Student: The target is a DUF2249 domain-containing protein from Propionibacteriales: MATQLNLAKAPARHGGCGCGCGDASDATPELLASSLPKVVRHGAIIGGLTSMKPGQKVVLVVDHDPLPLLTQLNRVAPDALDLAYLERGPELFRLEFTRR

The starting minibinder is: SSSMSLIEQLERIIEILEKAAKEGKLTKEQKELAEIGLGAAYLLKENGIITEEQFNRFFRLFEMVYNGNVKEGLKELKKLLKEVKKENQ

Computed backbone of the complex, before any changes:
Amino acid sequence: MATQLNLAKAPARHGGCGCGCGDASDATPELLASSLPKVVRHGAIIGGLTSMKPGQKVVLVVDHDPLPLLTQLNRVAPDALDLAYLERGPELFRLEFTRR
Amino acid sequence: SSSMSLIEQLERIIEILEKAAKEGKLTKEQKELAEIGLGAAYLLKENGIITEEQFNRFFRLFEMVYNGNVKEGLKELKKLLKEVKKENQ
């Protein structure tokens, strides 16, 4: 379980798209936070989001509003990402990040 | 380009932590940087840039830093990162 998903890899069956790809078509890839091992979760999300090229998008899927993560992102990579909430609880949050 | 690769992020985190270690103890924010560094190493492994063995070395060394063996852990982290950089460009 700890190493099953690859945050910053494009699956080959999706046309070789960039990092953070989910298993859907060329739609915006989704990253399920719960699929990442807990000990690396925050760091992997931050690393993946900040390594995106301009215009790339990923949807972070979490079970809570990830306010501490957003604070860390603003400190580490100010002005690098645009954020849009696609779904805002109560059980599931979907945050779309776009690299500026 | 303003984007920073995973290897560059890891290198910068290690530099920041190394400067902080001169003061003998990491703050809460600096421990968060160690977590981010380990996350970057995990992504390098998932992308095939480093091996699982190299990731396990990063994991043990970052854990060492997080638990207070900061100077020794960072010295070994720098060495491991240098090996990785040579192997990947």
């Amino acid at each position: 379980m700890a190493t099953q998903l690859n945050l910053a890899k494009a699956p080959a069956r999706h046309g070789g798209c960039g990092c953070g790809c989910g298993d859907a078509s060329d739609a915006t890839p989704e990253l399920l936070a719960s699929s990442l091992p807990k000990v690396v979760r925050h760091g992997a999300i931050i690393g993946g989001l900040t390594s995106m090229k301009p215009g790339q998008k990923v949807v972070l899927v979490v079970d809570h509003d990830p306010l501490p993560l957003l604070t860390q992102l603003n400190r580490v990579a100010p002005d690098a990402l645009d954020l849009a909430y696609l779904e805002r609880g109560p059980e599931l949050f979907r945050l779309e990040f776009t690299r500026r | 380009s303003s984007s920073m690769s995973l290897i560059e992020q890891l290198e910068r985190i290690i530099e920041i932590l190394e400067k902080a270690a001169k003061e003998g103890k990491l703050t809460k924010e600096q421990k968060e940087l160690a977590e981010i560094g380990l996350g970057a190493a995990y992504l390098l492994k998932e992308n095939g840039i480093i091996t699982e063995e190299q990731f396990n070395r990063f994991f043990r060394l970052f854990e060492m830093v997080y638990n207070g063996n900061v100077k020794e852990g960072l010295k070994e982290l720098k060495k491991l990162l240098k090996e990785v950089k040579k192997e990947n460009q």

All structures and binding effects here are inferred by computation, not observed.

Is the binder predicted to bind the target better with Y42T?

Tutor: No, far worse. Y42, on the binder's second helix, rests against L36, P37 and V40 in a target loop. With threonine, no reliable bound arrangement emerges. The short side chain probably cannot cover that hydrophobic patch as the ring does. The starting design remains our reference, the best so far.

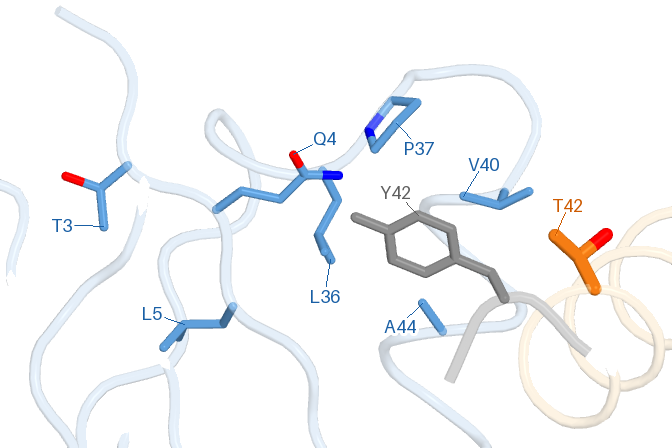
Y42T near the target's L36, P37 and V40, with the old side chain gray, the new one orange and target residues blue. Dashes in these pictures mark polar contacts in a single prediction; only those that persist from model to model count as bonds in the text.

Student: What does N47R do to predicted affinity?

Tutor: It leaves it about the same. The binder's N47, also on helix 2, has no consistent target contact, and arginine only grazes the target's S51. That seems too little to matter, and the reference stays.

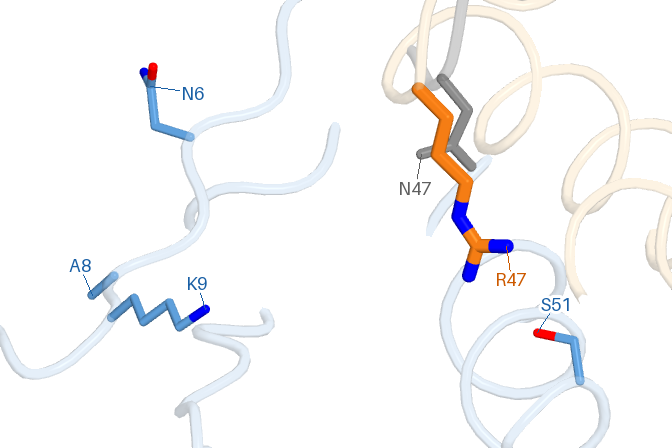
N47R with the target's N6, A8, K9 and S51.

Student: Would you keep the Q9N mutant or drop it?

Tutor: Keep it; predicted binding improves greatly. On helix 1, both glutamine and the shorter asparagine hydrogen-bond to the target's T50, but the binder settles differently. Its R12 gains a hydrogen bond to the backbone of target V76, and its I16 meets that same residue, while its L6 and F59 lose their packing against target S51 and V39. The shorter amide may allow a better overall seating. This is the new reference.

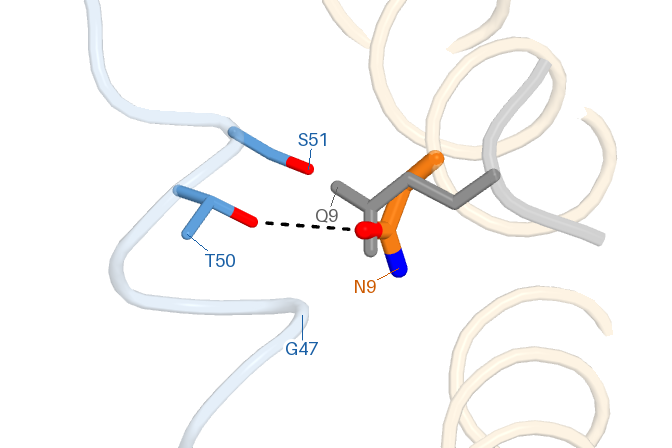
Q9N beside the target's G47, T50 and S51.

Student: I only have budget for mutants predicted to improve binding. Does A40L qualify?

Tutor: It qualifies; predicted binding goes up. Alanine on helix 2 only brushes the target's G43, whereas leucine lies against its G47. Glycine leaves an open spot on a helix surface, which leucine plausibly fills. The binder shifts again: N9 gains hydrogen bonds to the target's S51 and G47 backbone, and I36 moves from target G43 to V76, which R12 and I16 leave. A40L joins the reference.

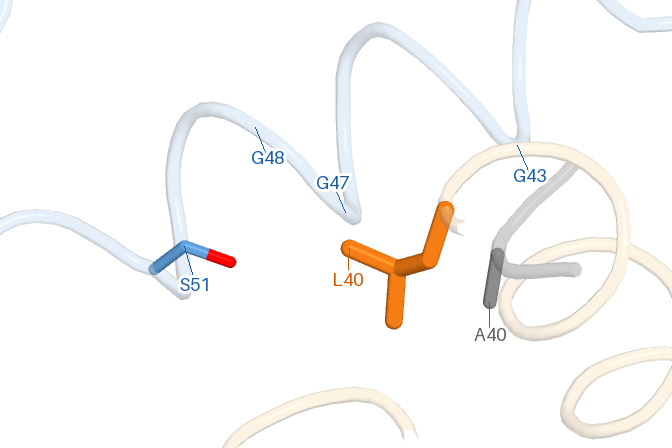
A40L with the target's G43, G47, G48 and S51.

Student: With S5A/L6I/N47R, does the binder become less sticky toward the target?

Tutor: Yes, it is predicted to be less sticky. On helix 1, alanine keeps serine's contact with target S51, and isoleucine lies against G47 and S51, where leucine only skimmed S51. The binder's R47 now hydrogen-bonds to S51 too. But the binder moves, and despite some added packing, N9 loses its bonds to target G47 and S51, and E32 loses its salt bridge to target R75. Those losses may outweigh the gains, though no single substitution can be blamed. The reference is unchanged.

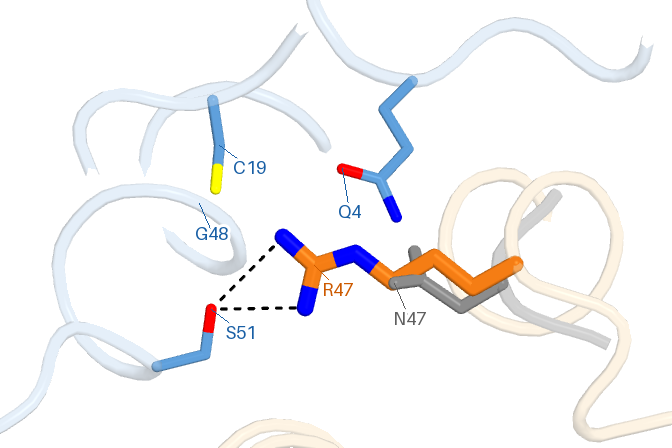
N47R near the target's Q4, G48 and S51, with the old binder laid onto the new pose.

Student: Does N9R make this binder stickier in the predictions?

Tutor: No, much less sticky. The binder's N9 hydrogen-bonds to the target's T50, S51 and G47 backbone. Arginine retains only the T50 bond, and a new bond from binder S5 to the backbone of target S51 does not compensate. Since glutamine also does worse than asparagine, this site seems to suit a short polar side chain. N9 stays.

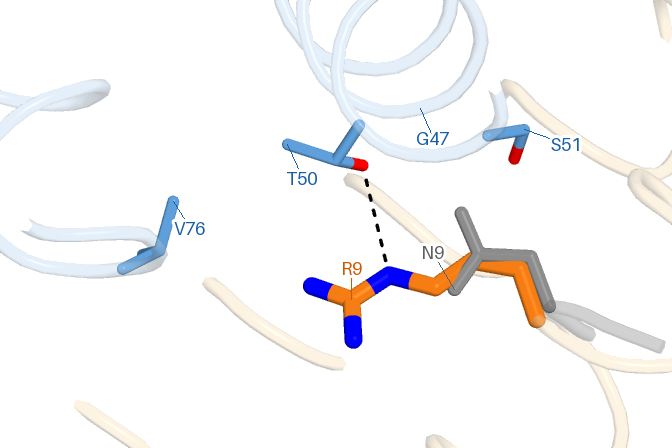
N9R beside the target's G47, T50, S51 and V76.

Student: Is binding predicted to be better with E29V/I36V?

Tutor: Yes, better. Both sit on helix 2. E29 has no lasting target contact, while valine leans on the target's R75, presumably along the nonpolar part of its side chain. The smaller V36 keeps isoleucine's contact with target I46 but gives up V76, which the binder's L33 picks up. The binder's K28 also comes near R75, an unfavorable pairing of positive charges. The hydrophobic fit may be better overall, but the credit belongs to the pair, and both enter the reference.

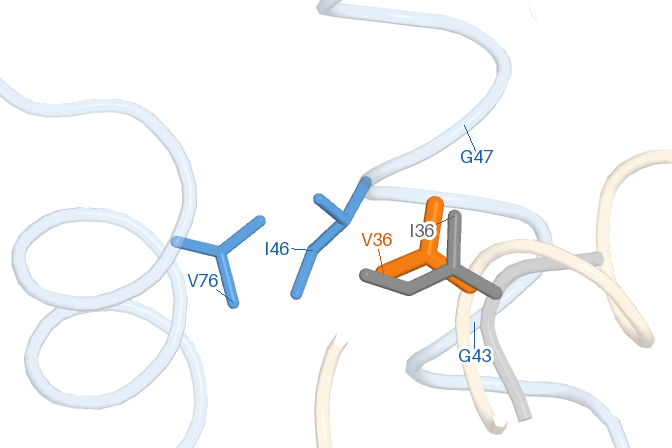
I36V with the target's G43, I46, G47 and V76.

Student: What does K28Y/E35Q/Y42K do to computed affinity?

Tutor: It reduces it sharply, and the prediction finds no convincing complex. These helix 2 substitutions remove the positive charge near target R75, alter the glutamate that hydrogen-bonds to target Q72, and replace the ring lying on target P37 and V40 with a charged chain. Given Y42T, losing the ring is the natural suspect, although this mutant does not isolate it. None is carried forward.

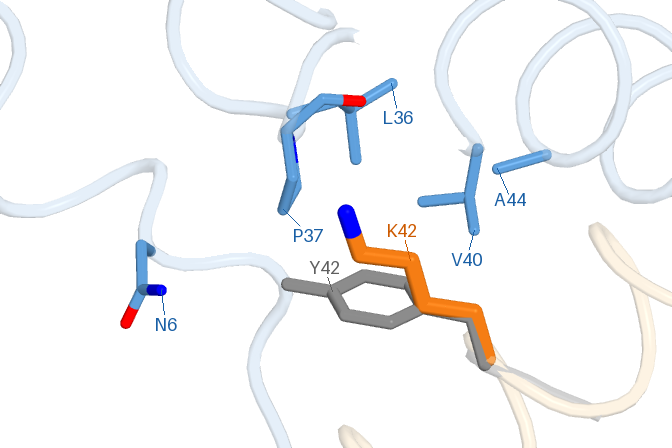
Y42K near the target's L36, P37 and V40, with the mutant laid onto the earlier design's pose.

Student: Should I keep E11D or drop it?

Tutor: Either way; predicted binding hardly shifts. Neither acid at this helix 1 position makes a steady target contact. The binder repositions, with its V29 taking over from L33 against target V76, apparently an even trade. The reference keeps E11.

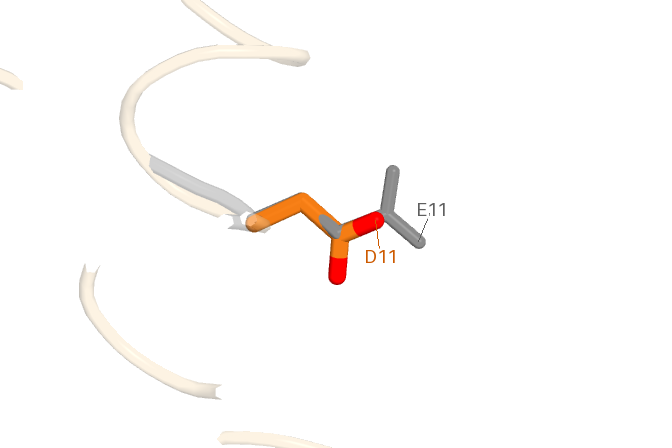
E11D, with the old binder laid onto the new pose and no target residue close enough to draw.

Student: Does L6F/E46M/Y66I earn a place in my budget?

Tutor: It does; predicted binding goes up. On helix 1, phenylalanine rests against target S51, which leucine only grazes. On helix 2, position 46 swaps faint contacts with the target's T3, Q4 and L5 for a faint one with its L36. Position 66, on helix 3, has no steady target contact before or after. The larger ring is a plausible contributor, but the binder also shifts, and the effects cannot be separated. All three go into the reference.

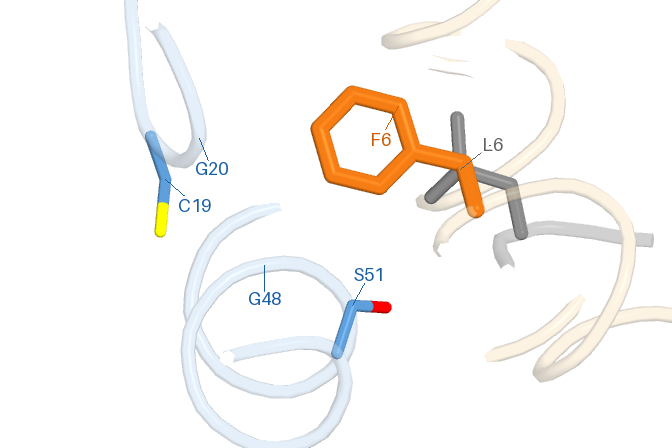
L6F with the target's C19, G20, G48 and S51.

Student: Does K28E/E32K/F59Y make the binder less sticky?

Tutor: Yes, less sticky, as modelled. K28E removes the like-charge pairing with target R75 but forms no steady contact. E32K gives up the salt bridge to R75 and only brushes target Q72, while the binder's E35 loses its hydrogen bond to Q72. On helix 3, tyrosine makes looser contact with target V39 than phenylalanine does. Reversing the charge at 32 is a likely cost, though not an isolated one. The reference holds.

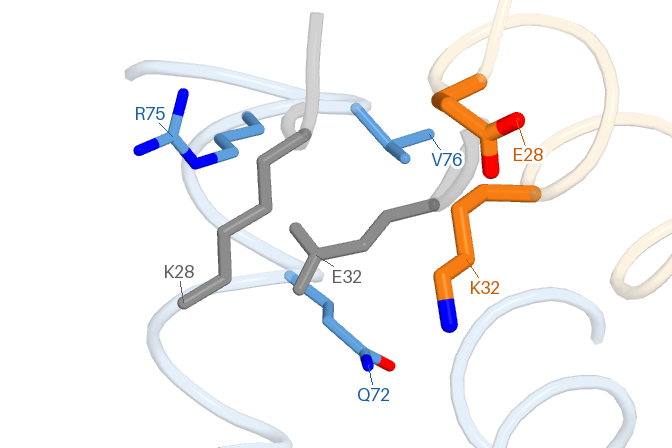
E32K and K28E near the target's Q72, R75 and V76.

Student: Is N9V/K28Q/V29E expected to make the binder stickier?

Tutor: No, far less sticky, with no dependable binding position. Valine's side chain cannot make the hydrogen bonds that N9 offers target G47, T50 and S51. Glutamine removes the positive charge near target R75, and glutamate replaces the valine lying against R75 and V76. Earlier references tolerate E29, so I suspect N9V most, without proof. We keep the reference.

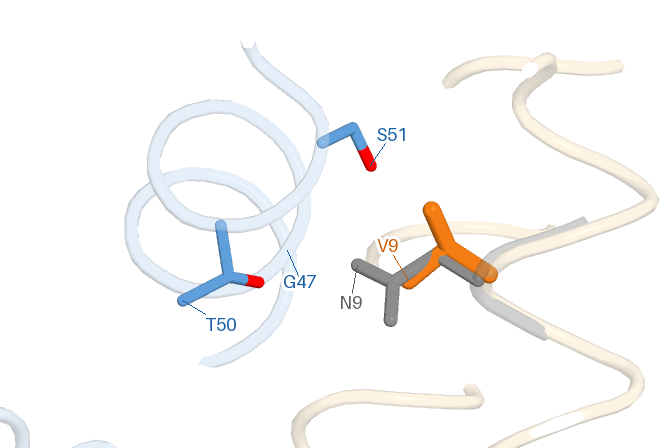
N9V beside the target's G47, T50 and S51, with the mutant laid onto the earlier design's pose.

Student: Does the binder bind better with L40K/Y42F/L43Y?

Tutor: No, the prediction is far worse. Lysine keeps leucine's contact with target G47 and adds hydrogen bonds to that residue's backbone, T50 and S51. F42 retains target P37 and V40 but loses L36. L43 rests on target A44, and tyrosine there also reaches L5, L7 and G48 and bonds to the A44 backbone. Yet the binder shifts, F6 leaves target S51, and N9 loses its bonds to G47 and T50. Lysine may be competing for N9's partners, so that the new contacts displace more useful ones. The reference stands.

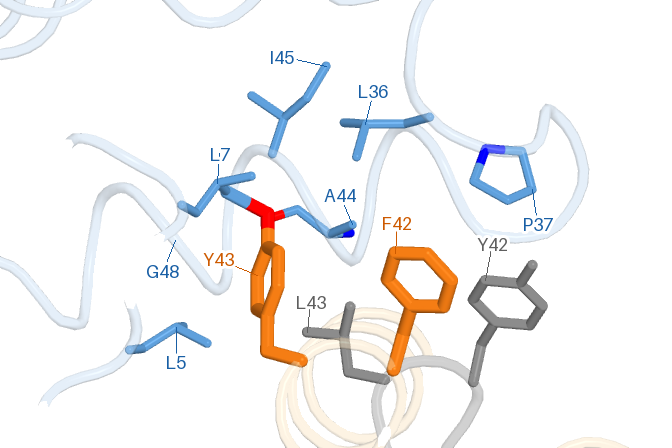
L43Y and Y42F with the target's L5, L7, L36, P37, A44 and G48.

Student: How does E32D/E35L/M46W affect predicted affinity?

Tutor: It leaves it essentially alone. Aspartate preserves the salt bridge to target R75, hydrogen-bonds to Q72 and touches V76. Leucine gives up E35's bond to Q72, only skimming it and target G43. Tryptophan sits more fully against target L36 than methionine does, and the binder's K28 now lies against R75. Gains and losses may cancel, with D32 taking over the bond to Q72. The reference does not change.

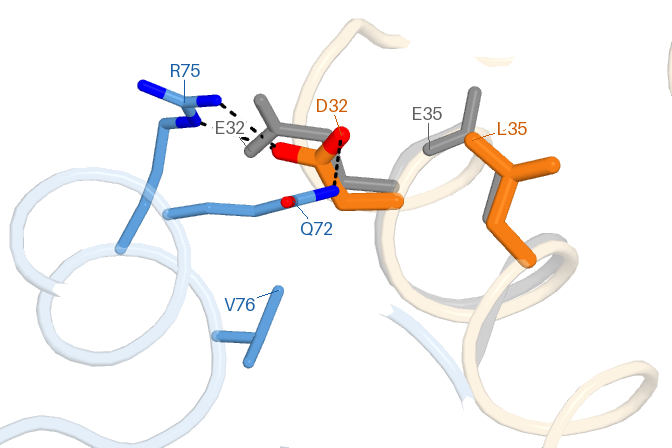
E32D and E35L near the target's Q72, R75 and V76.

Student: Would you keep or drop L40F?

Tutor: Drop it; predicted binding suffers badly. Phenylalanine lies against target G47 just as leucine does, and the binder's L43 now reaches it too. However, N9 loses its bonds to target G47 and T50, and V29 loses contact with target R75. The rigid ring may be too bulky for a space that leucine fills better than alanine. L40 stays.

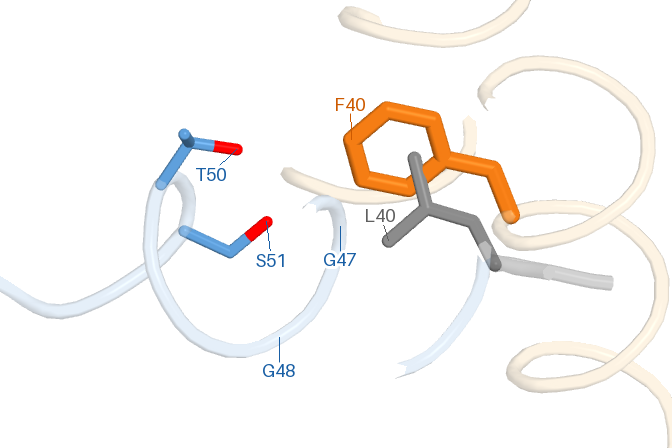
L40F with the target's G47, G48, T50 and S51.

Student: Does E35H/M46I qualify for my budget?

Tutor: It doesn't; predicted binding is flat. Histidine loses E35's hydrogen bond to target Q72 and only grazes G43. Isoleucine trades methionine's light touch on target L36 for contact with target N6. Both positions seem tolerant, although compensation between them is possible. The reference is unchanged.

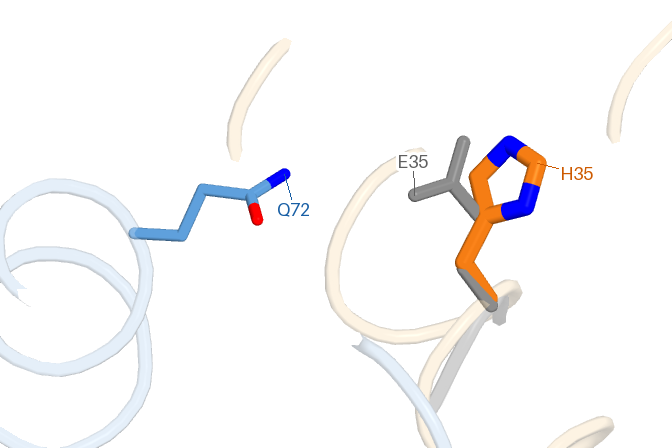
E35H beside the target's Q72.

Student: With V36D, does the binder become less sticky?

Tutor: Yes, it is predicted to be far less sticky, and no trustworthy complex forms. The binder's V36 sits against the target's hydrophobic I46, as isoleucine does in earlier designs. Burying aspartate there would probably strip water from a charge without supplying a partner for it. The reference keeps V36.

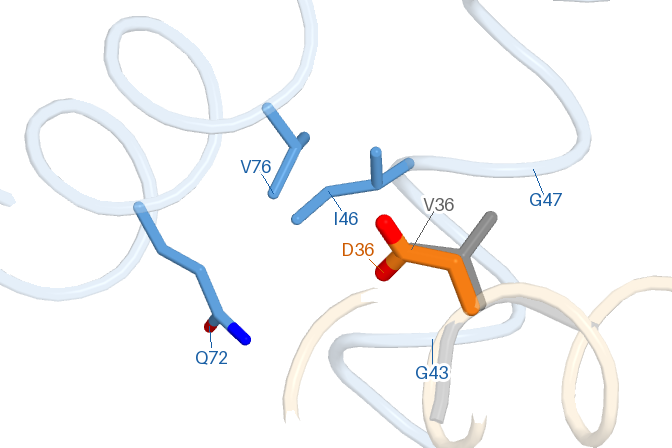
V36D near the target's G43, I46, G47 and V76, with the mutant laid onto the earlier design's pose.

Student: Does E35S/V36L/G39Y make the binder stickier?

Tutor: No, much less sticky by prediction, again without a credible bound arrangement. E35S replaces the side chain bonded to target Q72, and V36L changes the shape facing target I46. The binder's G39, on helix 2, lightly touches target V40, G43 and A44, so tyrosine may have no room. Crowding is my inference, but these substitutions are not tested separately. None is kept.

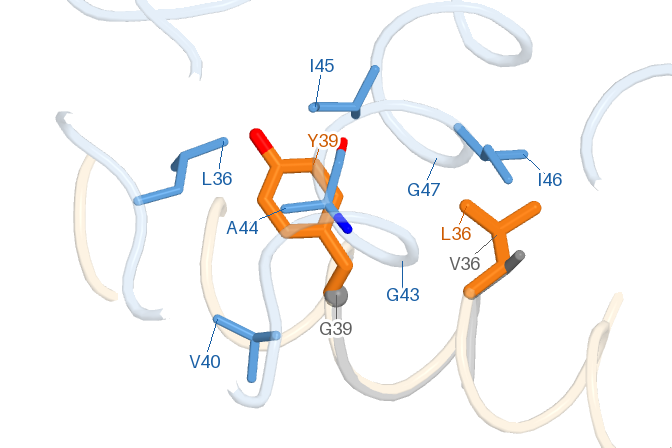
G39Y and V36L near the target's V40, G43, A44 and I46, with the mutant laid onto the earlier design's pose.

Student: Which design is best overall?

Tutor: The one carrying L6F/Q9N/E29V/I36V/A40L/E46M/Y66I. It is predicted to bind far better than the start, with a confidently modelled interface: SSSMSFIENLERIIEILEKAAKEGKLTKVQKELAEVGLGLAYLLKMNGIITEEQFNRFFRLFEMVINGNVKEGLKELKKLLKEVKKENQ

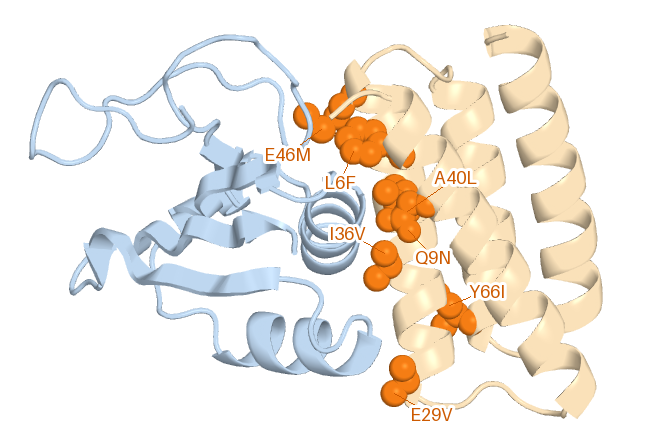
The whole final complex, with the target pale blue, the binder pale orange and side chains that differ from the start as orange spheres.

Student: So what does this target want from a binder?

Tutor: The predictions favor a close hydrophobic fit from helix 2 along the target's glycine-rich helix and neighboring loop. That means a small hydrophobic residue at binder position 36 against target I46, leucine at 40 over target G47, and tyrosine at 42 across target L36, P37 and V40. The binder's L38, L43 and F59 add packing against target V40, A44 and V39, respectively.

They also favor asparagine at binder position 9, bonding to target T50, S51 and the G47 backbone, and an acid at 32 paired with target R75. The binder's V29, against target R75 and V76, and F6, against target S51, look useful, though each arrives with other substitutions. Binder positions 11, 35, 46 and 47 appear more forgiving.

The predictions argue against shrinking Y42 to threonine, putting an acid at 36, a bulky ring at 40 or a long side chain at 9. Less certainly, they disfavor bulk at 39 and positive charge at 32 or 40. Added contacts are not expected to pay when they cost N9 its hydrogen bonds.